User: This two-helix minibinder is designed against a nucleotidyl transferase domain-containing protein from Clostridia. How does it sit?

Target: MKAVIMAGGKGTRLAPLTDNSPKPLMPIIDKPILRYIIELLKKHGITDISVTLGYKANQIIEAFGDGRELGVTLHYVVEREPLGTAGGVRGAAAGFKEDFMVISGDAYTDFNLTELMEFHKRHGRLVTIAATRVKNPSAFGVMLLNSAGKVRSFIEKPQVPISDIVSTGIYVFKKEILKKIPMGFQDFARDIFPTIPGQIYAKIMQGYWSDIGTLLSYYSTNYHVAEQSLCLAKR

Starting design: EREEEEEIRKVLKALEKLFRIFEEMFSEFAEQNSGNGEDDPEDIKMFKKAIEQFKNIIRRFEQVIAEEEREDRRR

The predicted pose of the binder on its target:
């Protein structure tokens, strides 16, 4: 299975930390955010990785090269202007022959991606969303699921959320999704998912996830990773 | 073992750097939000809690290092 990492955003809510460095290069403890994502993909057997870039693309390319030192292959696709989540993926995944994963390079997670891929295979539909429960769902795509994980309702950033189950922006797609993405700026949540009712499943994942959208979430993620390091040292 | 000791010291250095950065950004946030008298005390409370938690995990790393140094001196 191939993956597309979305790593083109500036992360303006974290200025001044992002003034001279793009968000995927911000450290969590002693490693860039993007490195954690690459290592997670490799851990789950995904080593053919395309990375969509925008803001300060050259710094990211210089930091990671062709991916050989991390035991992966990195293919970079530099976007001259924002294309949205789906627009960027359409370009980066053009010509993919199989199902593929999409994940953000500026968020942190330790989700079991193998379980997500197995769930995707079992339901046989176009889209699998990694979901998690959060305390403040209004900033995310909020979902209602049936007992099999079929998405019955998806509302992007609702003022009054109907559940605490949110999309993490981590997806597994059948390659046929590419034919559902028009040219131009396209966002999965707002532009694509409403056009394919009945084709979307979500799995509520165990583990940690943060979009690192605020200074507090950046702190909380660093605290989490430090605690994991401390627990391993004490075993 | 030495590899574990070196990793713990490396993580502690990173935590100390991050703590200083976080404190500086909190001070800037507090200054920007205190000037109009309509501050959101919940945001300030959340930052103060985060700072205290960061201090606590730094102490826990220091305790692990101190235990390692005590074992070395017994040699």
């Amino acid at each position: 299975m191939k993956a597309v990492i979305m790593a083109g955003g500036k992360g303006t809510r974290l200025a001044p930390l992002t003034d001279n460095s793009p968000k995927p290069l911000m450290p969590i403890i002693d490693k860039p955010i993007l490195r954690y994502i690459i290592e997670l993909l490799k851990k789950h057997g995904i080593t053919d990785i395309s990375v969509t870039l925008g803001y300060k693309a050259n710094q990211i390319i210089e930091a990671f090269g062709d991916g050989r030192e991390l035991g992966v292959t990195l293919h970079y696709v530099v976007e001259r202007e924002p294309l949205g989540t789906a627009g960027g993926v359409r370009g980066a995944a053009a010509g993919f022959k199989e199902d593929f994963m999409v994940i953000s390079g500026d968020a942190y997670t330790d989700f079991n991606l193998t379980e997500l891929m197995e769930f995707h295979k079992r339901h046989g539909r176009l889209v699998t969303i990694a979901a998690t429960r959060v305390k403040n769902p209004s900033a995310f795509g909020v979902m209602l699921l049936n007992s099999a994980g079929k998405v019955r309702s998806f509302i992007e950033k609702p003022q009054v959320p109907i559940s605490d189950i949110v999309s993490t922006g981590i997806y597994v797609f059948k390659k046929e999704i590419l034919k559902k993405i028009p040219m131009g700026f396209q966002d999965f949540a707002r532009d694509i998912f409403p056009t394919i009712p009945g084709q979307i499943y979500a799995k509520i994942m165990q583990g940690y996830w943060s979009d690192i959208g605020t200074l507090l979430s950046y702190y909380s993620t660093n605290y989490h990773v430090a605690e994991q390091s401390l627990c391993l040292a004490k075993r | 073992e030495r590899e574990e000791e070196e990793e713990i010291r490396k993580v502690l250095k990173a935590l100390e750097k991050l703590f200083r950065i976080f404190e500086e950004m909190f001070s800037e946030f507090a200054e920007q939000n205190s000037g109009n008298g309509e501050d959101d005390p919940e945001d300030i409370k959340m930052f103060k809690k985060a700072i205290e938690q960061f201090k606590n995990i730094i102490r826990r790393f220091e305790q692990v290092i101190a235990e390692e140094e005590r074992e070395d001196r017994r040699r």

Model: The structures and binding effects described here are computed, so experiments might show something different. The binder's first helix lays Val11, Ala14, Leu15 and Leu18 against the target's loop residue Ile29, while Phe22 meets target Tyr219. Its second helix runs Met46, Phe47, Phe54, Ile57 and Phe61 along a helical stretch of the target from Leu215 to Leu230. Beside this largely hydrophobic interface, binder Arg60 forms a salt bridge with target Glu227.

User: What does mutating the binder's Val11 to Gln do?

Model: Predicted binding is improved. Glutamine keeps valine's contact with target Ile29 and adds a hydrogen bond to Ser229, probably because its longer side chain brings an amide within reach of the hydroxyl. This variant becomes the parent, the design on which further mutations are made.

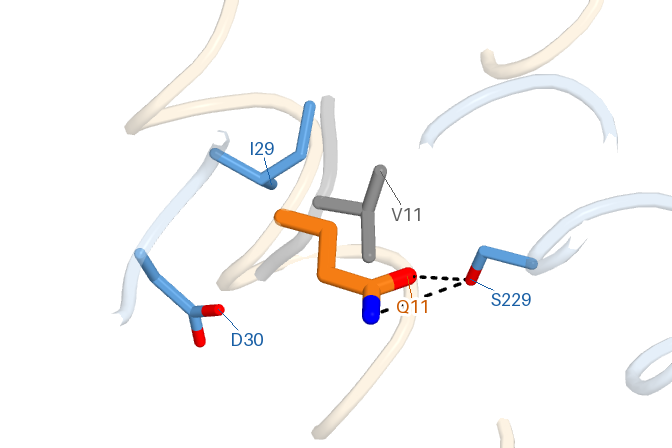
Val11 to Gln, with the old side chain in gray, the new in orange, and target Ile29, Asp30 and Ser229 in blue. Throughout, dashed lines are the polar contacts of just the one model drawn; some don't hold up in repeat predictions, and the text doesn't count them.

User: What about Phe54 to Leu with Phe61 to Thr?

Model: The predicted effect is strongly negative. In the parent, Phe54 rests on target Tyr219, and Phe61 on Ala226 and Leu230. The variant cannot be placed reliably. Losing both rings may leave too little hydrophobic surface, though their contributions cannot be separated.

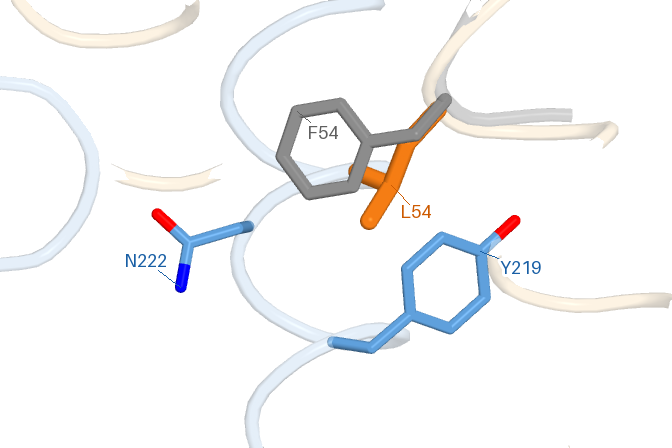
Phe54 to Leu near target Tyr219 and Asn222, with the variant laid onto the parent's pose.

User: And Arg20 to Ala with Phe22 to Gln?

Model: This pair is expected to hurt. Position 20 makes no lasting target contact with either side chain. Phe22 touches target Leu215, Tyr218 and Tyr219, whereas glutamine retains only Tyr219, and binder Leu18 and Phe47 also lose contacts. The missing ring is the likelier cause, although it is not tested alone.

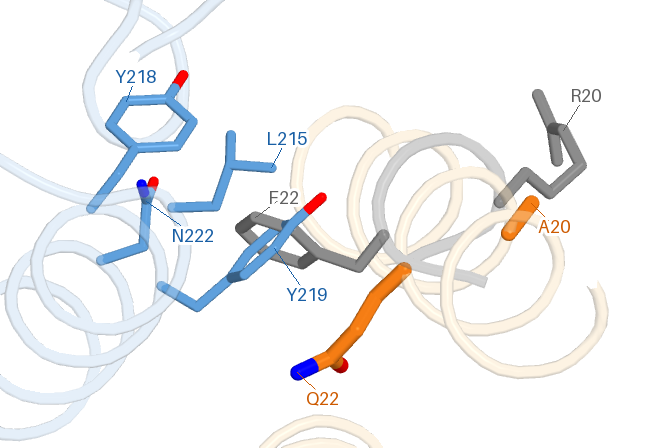
Phe22 to Gln and Arg20 to Ala, with target Leu215, Tyr218, Tyr219 and Asn222.

User: How does Glu4 to Arg with Leu18 to Arg fare?

Model: It is predicted to boost binding. Glu4 has no stable partner, and Arg4 only grazes target Ala233 and Arg235. Position 18 trades its contact with target Ile29 for one with Pro27, and its backbone hydrogen-bonds to Tyr219. Arginine's long reach may suit this spot, but either mutation could contribute. Both join the parent.

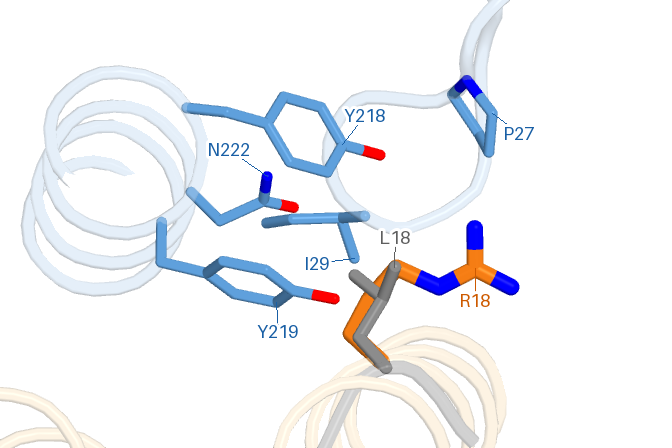
Leu18 to Arg among target Pro27, Ile29, Tyr218, Tyr219 and Asn222.

User: What happens with Ile57 to Val?

Model: Predicted binding is sharply reduced. Ile57 nestles among target Tyr223, Ala226, Glu227 and Leu230, and with valine no dependable arrangement emerges. Valine is just one carbon smaller, which suggests that this site needs close filling.

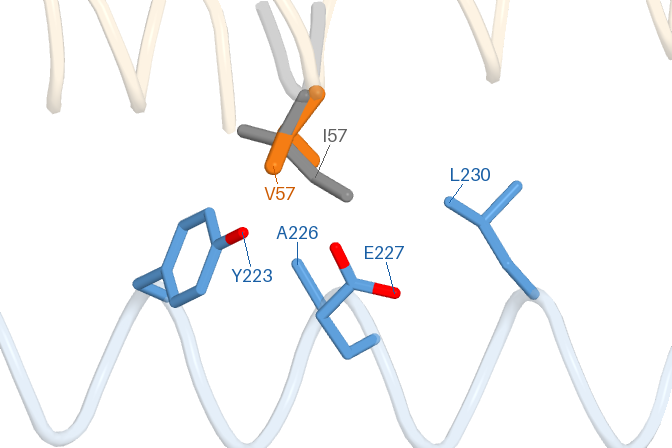
Ile57 to Val beside target Tyr223, Ala226, Glu227 and Leu230.

User: And Glu7 to Thr with Ile57 to Leu?

Model: The predicted effect is negative. Thr7 removes a negative charge near target Asp30, seemingly a favorable change, but Leu57 keeps only Tyr223 of isoleucine's partners. Binder Leu15 also loses target Ala226. Leucine matches isoleucine in size, so branching may matter here, though the pairing leaves that uncertain.

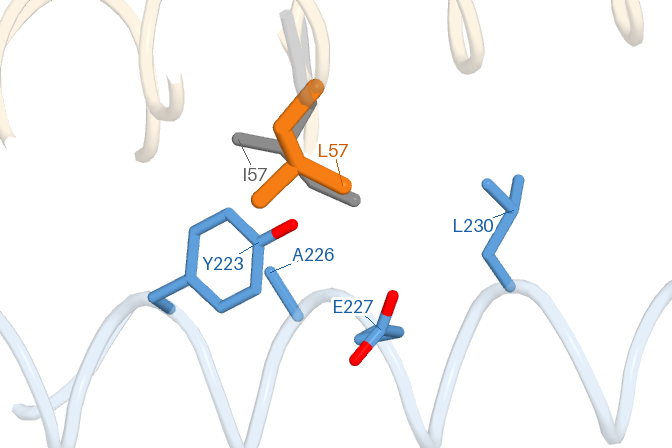
Ile57 to Leu beside target Tyr223, Ala226, Glu227 and Leu230.

User: What about Gln11 to Leu with Phe61 to Leu?

Model: Together they are expected to hurt badly, and the binder's placement becomes uncertain. Leucine cannot reproduce Gln11's side-chain hydrogen bond to target Ser229, and it offers less surface than Phe61 to Ala226 and Leu230. Either loss could be responsible.

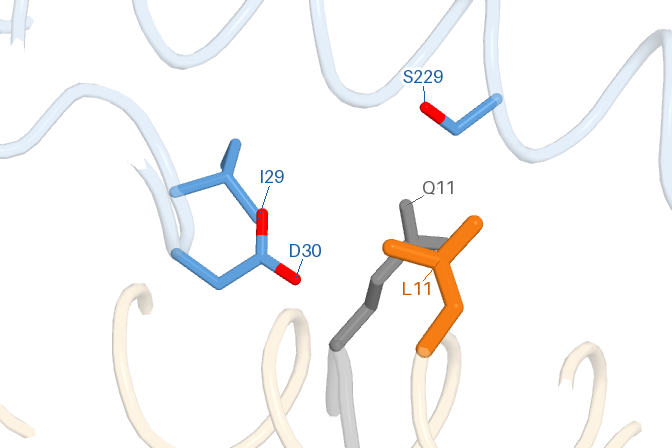
Gln11 to Leu near target Ile29, Asp30 and Ser229.

User: How about Glu28 to Lys with Met46 to His?

Model: This variant is predicted to diminish binding. Neither residue at position 28 engages the target consistently, and histidine touches target Leu216 just as methionine does. The contacts do not explain the decline.

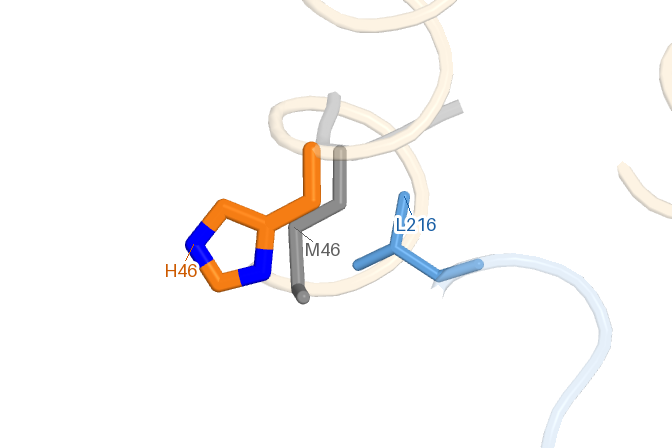
Met46 to His next to target Leu216.

User: What do Ile57 to Phe and Phe61 to Tyr do together?

Model: Predicted binding is greatly reduced, with no trustworthy model of the complex. Both parent residues contact target Ala226 and Leu230. A bulky ring at 57 might crowd that shared patch, or a hydroxyl at 61 might be poorly accommodated there.

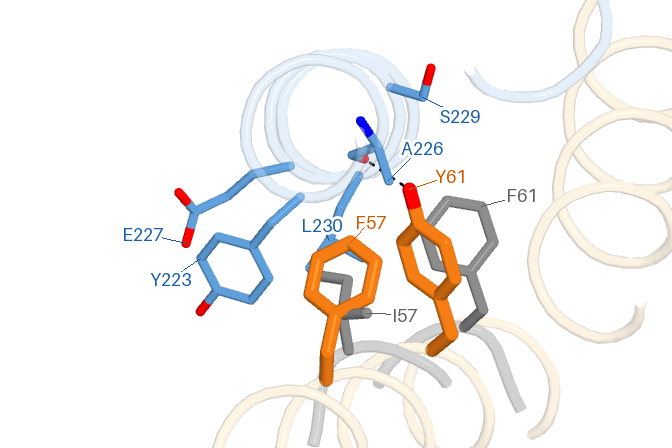
Ile57 to Phe and Phe61 to Tyr, with target Tyr223, Ala226, Glu227, Ser229 and Leu230.

User: And Arg18 to Tyr alone?

Model: It has a large negative predicted effect. Arg18 lies against target Pro27 with its backbone bonded to Tyr219, while the tyrosine variant finds no convincing position. A rigid ring may fit poorly where arginine or leucine can sit.

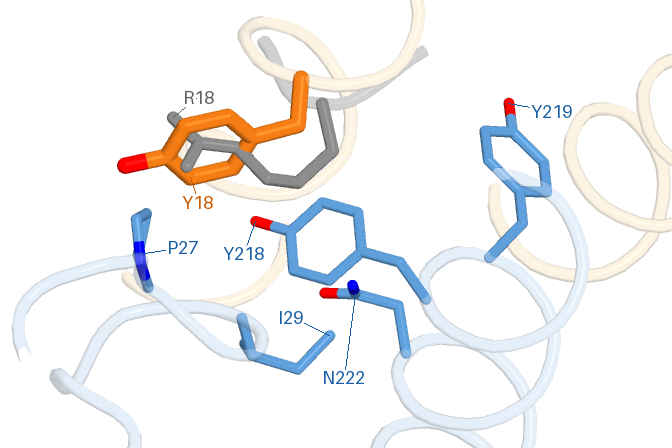
Arg18 to Tyr among target Pro27, Ile29, Tyr218, Tyr219 and Asn222.

User: What about Met25 to Tyr with Phe61 to Trp?

Model: These are predicted to diminish binding substantially. Tyr25 keeps methionine's contacts with target Pro16 and Leu215 but loses Leu17. Trp61 retains target Leu230, touches Ser229, and hydrogen-bonds to the backbone of Ala226 instead of packing against that residue. Binder Arg4 gains a hydrogen bond to the backbone of target Leu232, but Gln11 loses its bond to Ser229, perhaps because the larger ring intrudes. New hydrogen bonds need not mean a better fit.

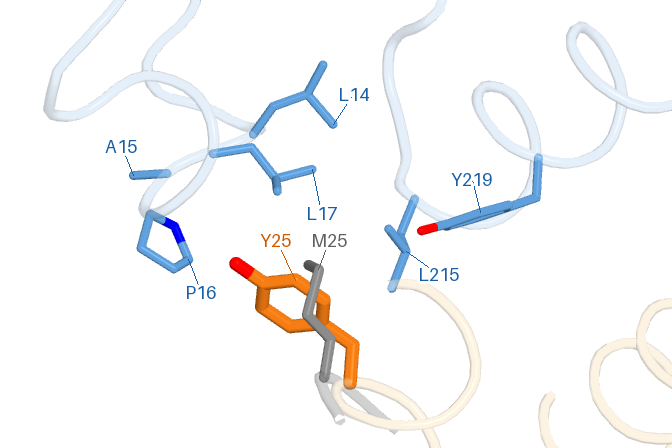
Met25 to Tyr near target Pro16, Leu17, Leu215 and Tyr219.

User: What does Arg18 to Glu do?

Model: It is expected to hurt considerably, and no reliable bound arrangement results. Glutamate is shorter and oppositely charged, so it may fail to replace arginine against target Pro27. Leucine is tolerated in earlier designs, so positive charge does not seem essential.

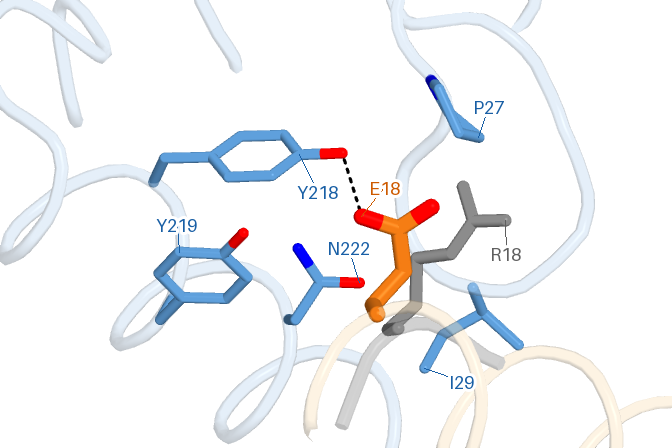
Arg18 to Glu among target Pro27, Ile29, Tyr218, Tyr219 and Asn222.

User: And Phe22 to Ser with Phe61 to Met?

Model: Predicted binding is much reduced. The parent's rings cover separate target patches, Leu215 and Tyr219 for Phe22, and Ala226 and Leu230 for Phe61. The new contacts are too uncertain to describe, but the replacements plausibly cover those patches less well.

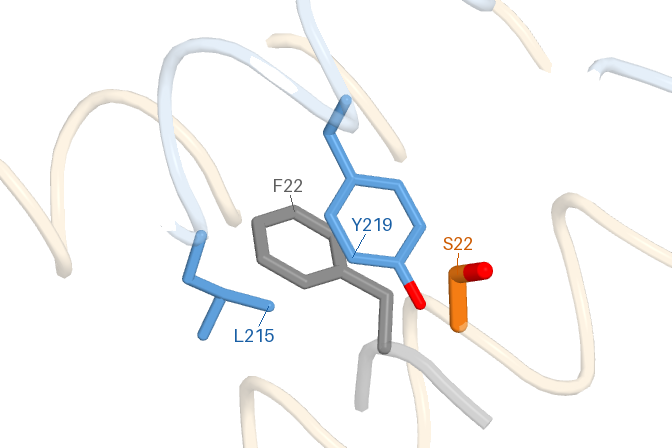
Phe22 to Ser near target Leu215 and Tyr219, with the variant laid onto the parent's pose.

User: How does Gln53 to Lys with Val64 to Phe fare?

Model: The predicted effect is positive. Lys53 leans on target Tyr223 as glutamine does. Val64 only brushes target Leu230, whereas Phe64 spreads across Leu230, Ala233 and Lys234. That extension of the packed surface is the likelier explanation, although neither mutation is tested separately. Both are carried forward.

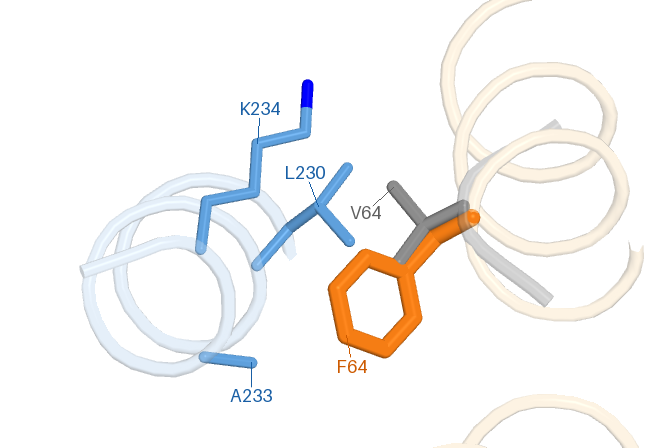
Val64 to Phe beside target Leu230, Ala233 and Lys234.

User: What about Phe22 to Gln with Ile51 to Leu?

Model: This pair is predicted to diminish binding severely, leaving the binder without a clear placement. Glutamine removes the ring that lies on target Leu215 and Tyr219. Ile51 has no persistent target contact, so any effect of changing it may come through the binder's own packing.

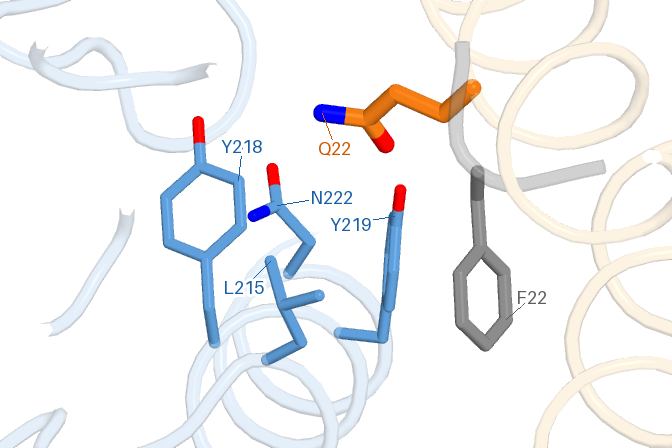
Phe22 to Gln near target Leu215, Tyr218, Tyr219 and Asn222.

User: Which design is best overall?

Model: It combines Glu4 to Arg, Val11 to Gln, Leu18 to Arg, Gln53 to Lys and Val64 to Phe. Predicted binding is greatly improved over the start, and the interface is modelled with confidence.

Final design: EREREEEIRKQLKALEKRFRIFEEMFSEFAEQNSGNGEDDPEDIKMFKKAIEKFKNIIRRFEQFIAEEEREDRRR

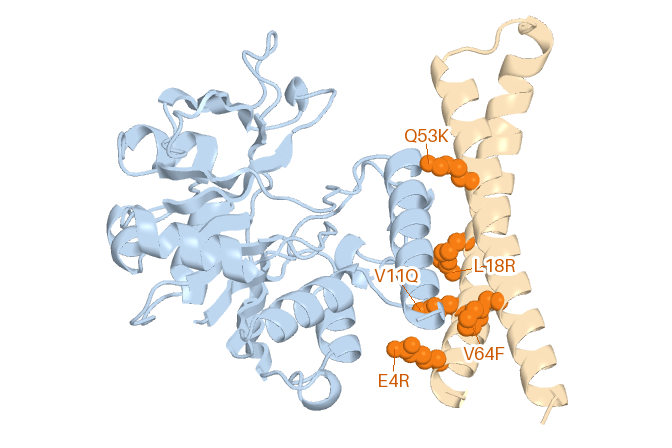
The final complex, with the target in pale blue, the binder in pale orange and the mutated side chains as orange spheres.

User: What does this target want from a binder?

Model: The predictions favor a closely fitted hydrophobic strip along the target from Leu215 to Ala233. On the binder, that means isoleucine at 57 and phenylalanines at 22, 54, 61 and 64, though the evidence for the rings comes from paired mutations. They also favor a hydrogen-bonding glutamine at 11 facing target Ser229, and a long, flexible arginine at 18 beside Pro27.

The clearest things to avoid are valine at 57 and tyrosine or glutamate at 18, each expected to hurt badly alone. Polar replacements for Phe22 and any replacement for Phe61 also look risky, since every variant containing one has reduced predicted binding.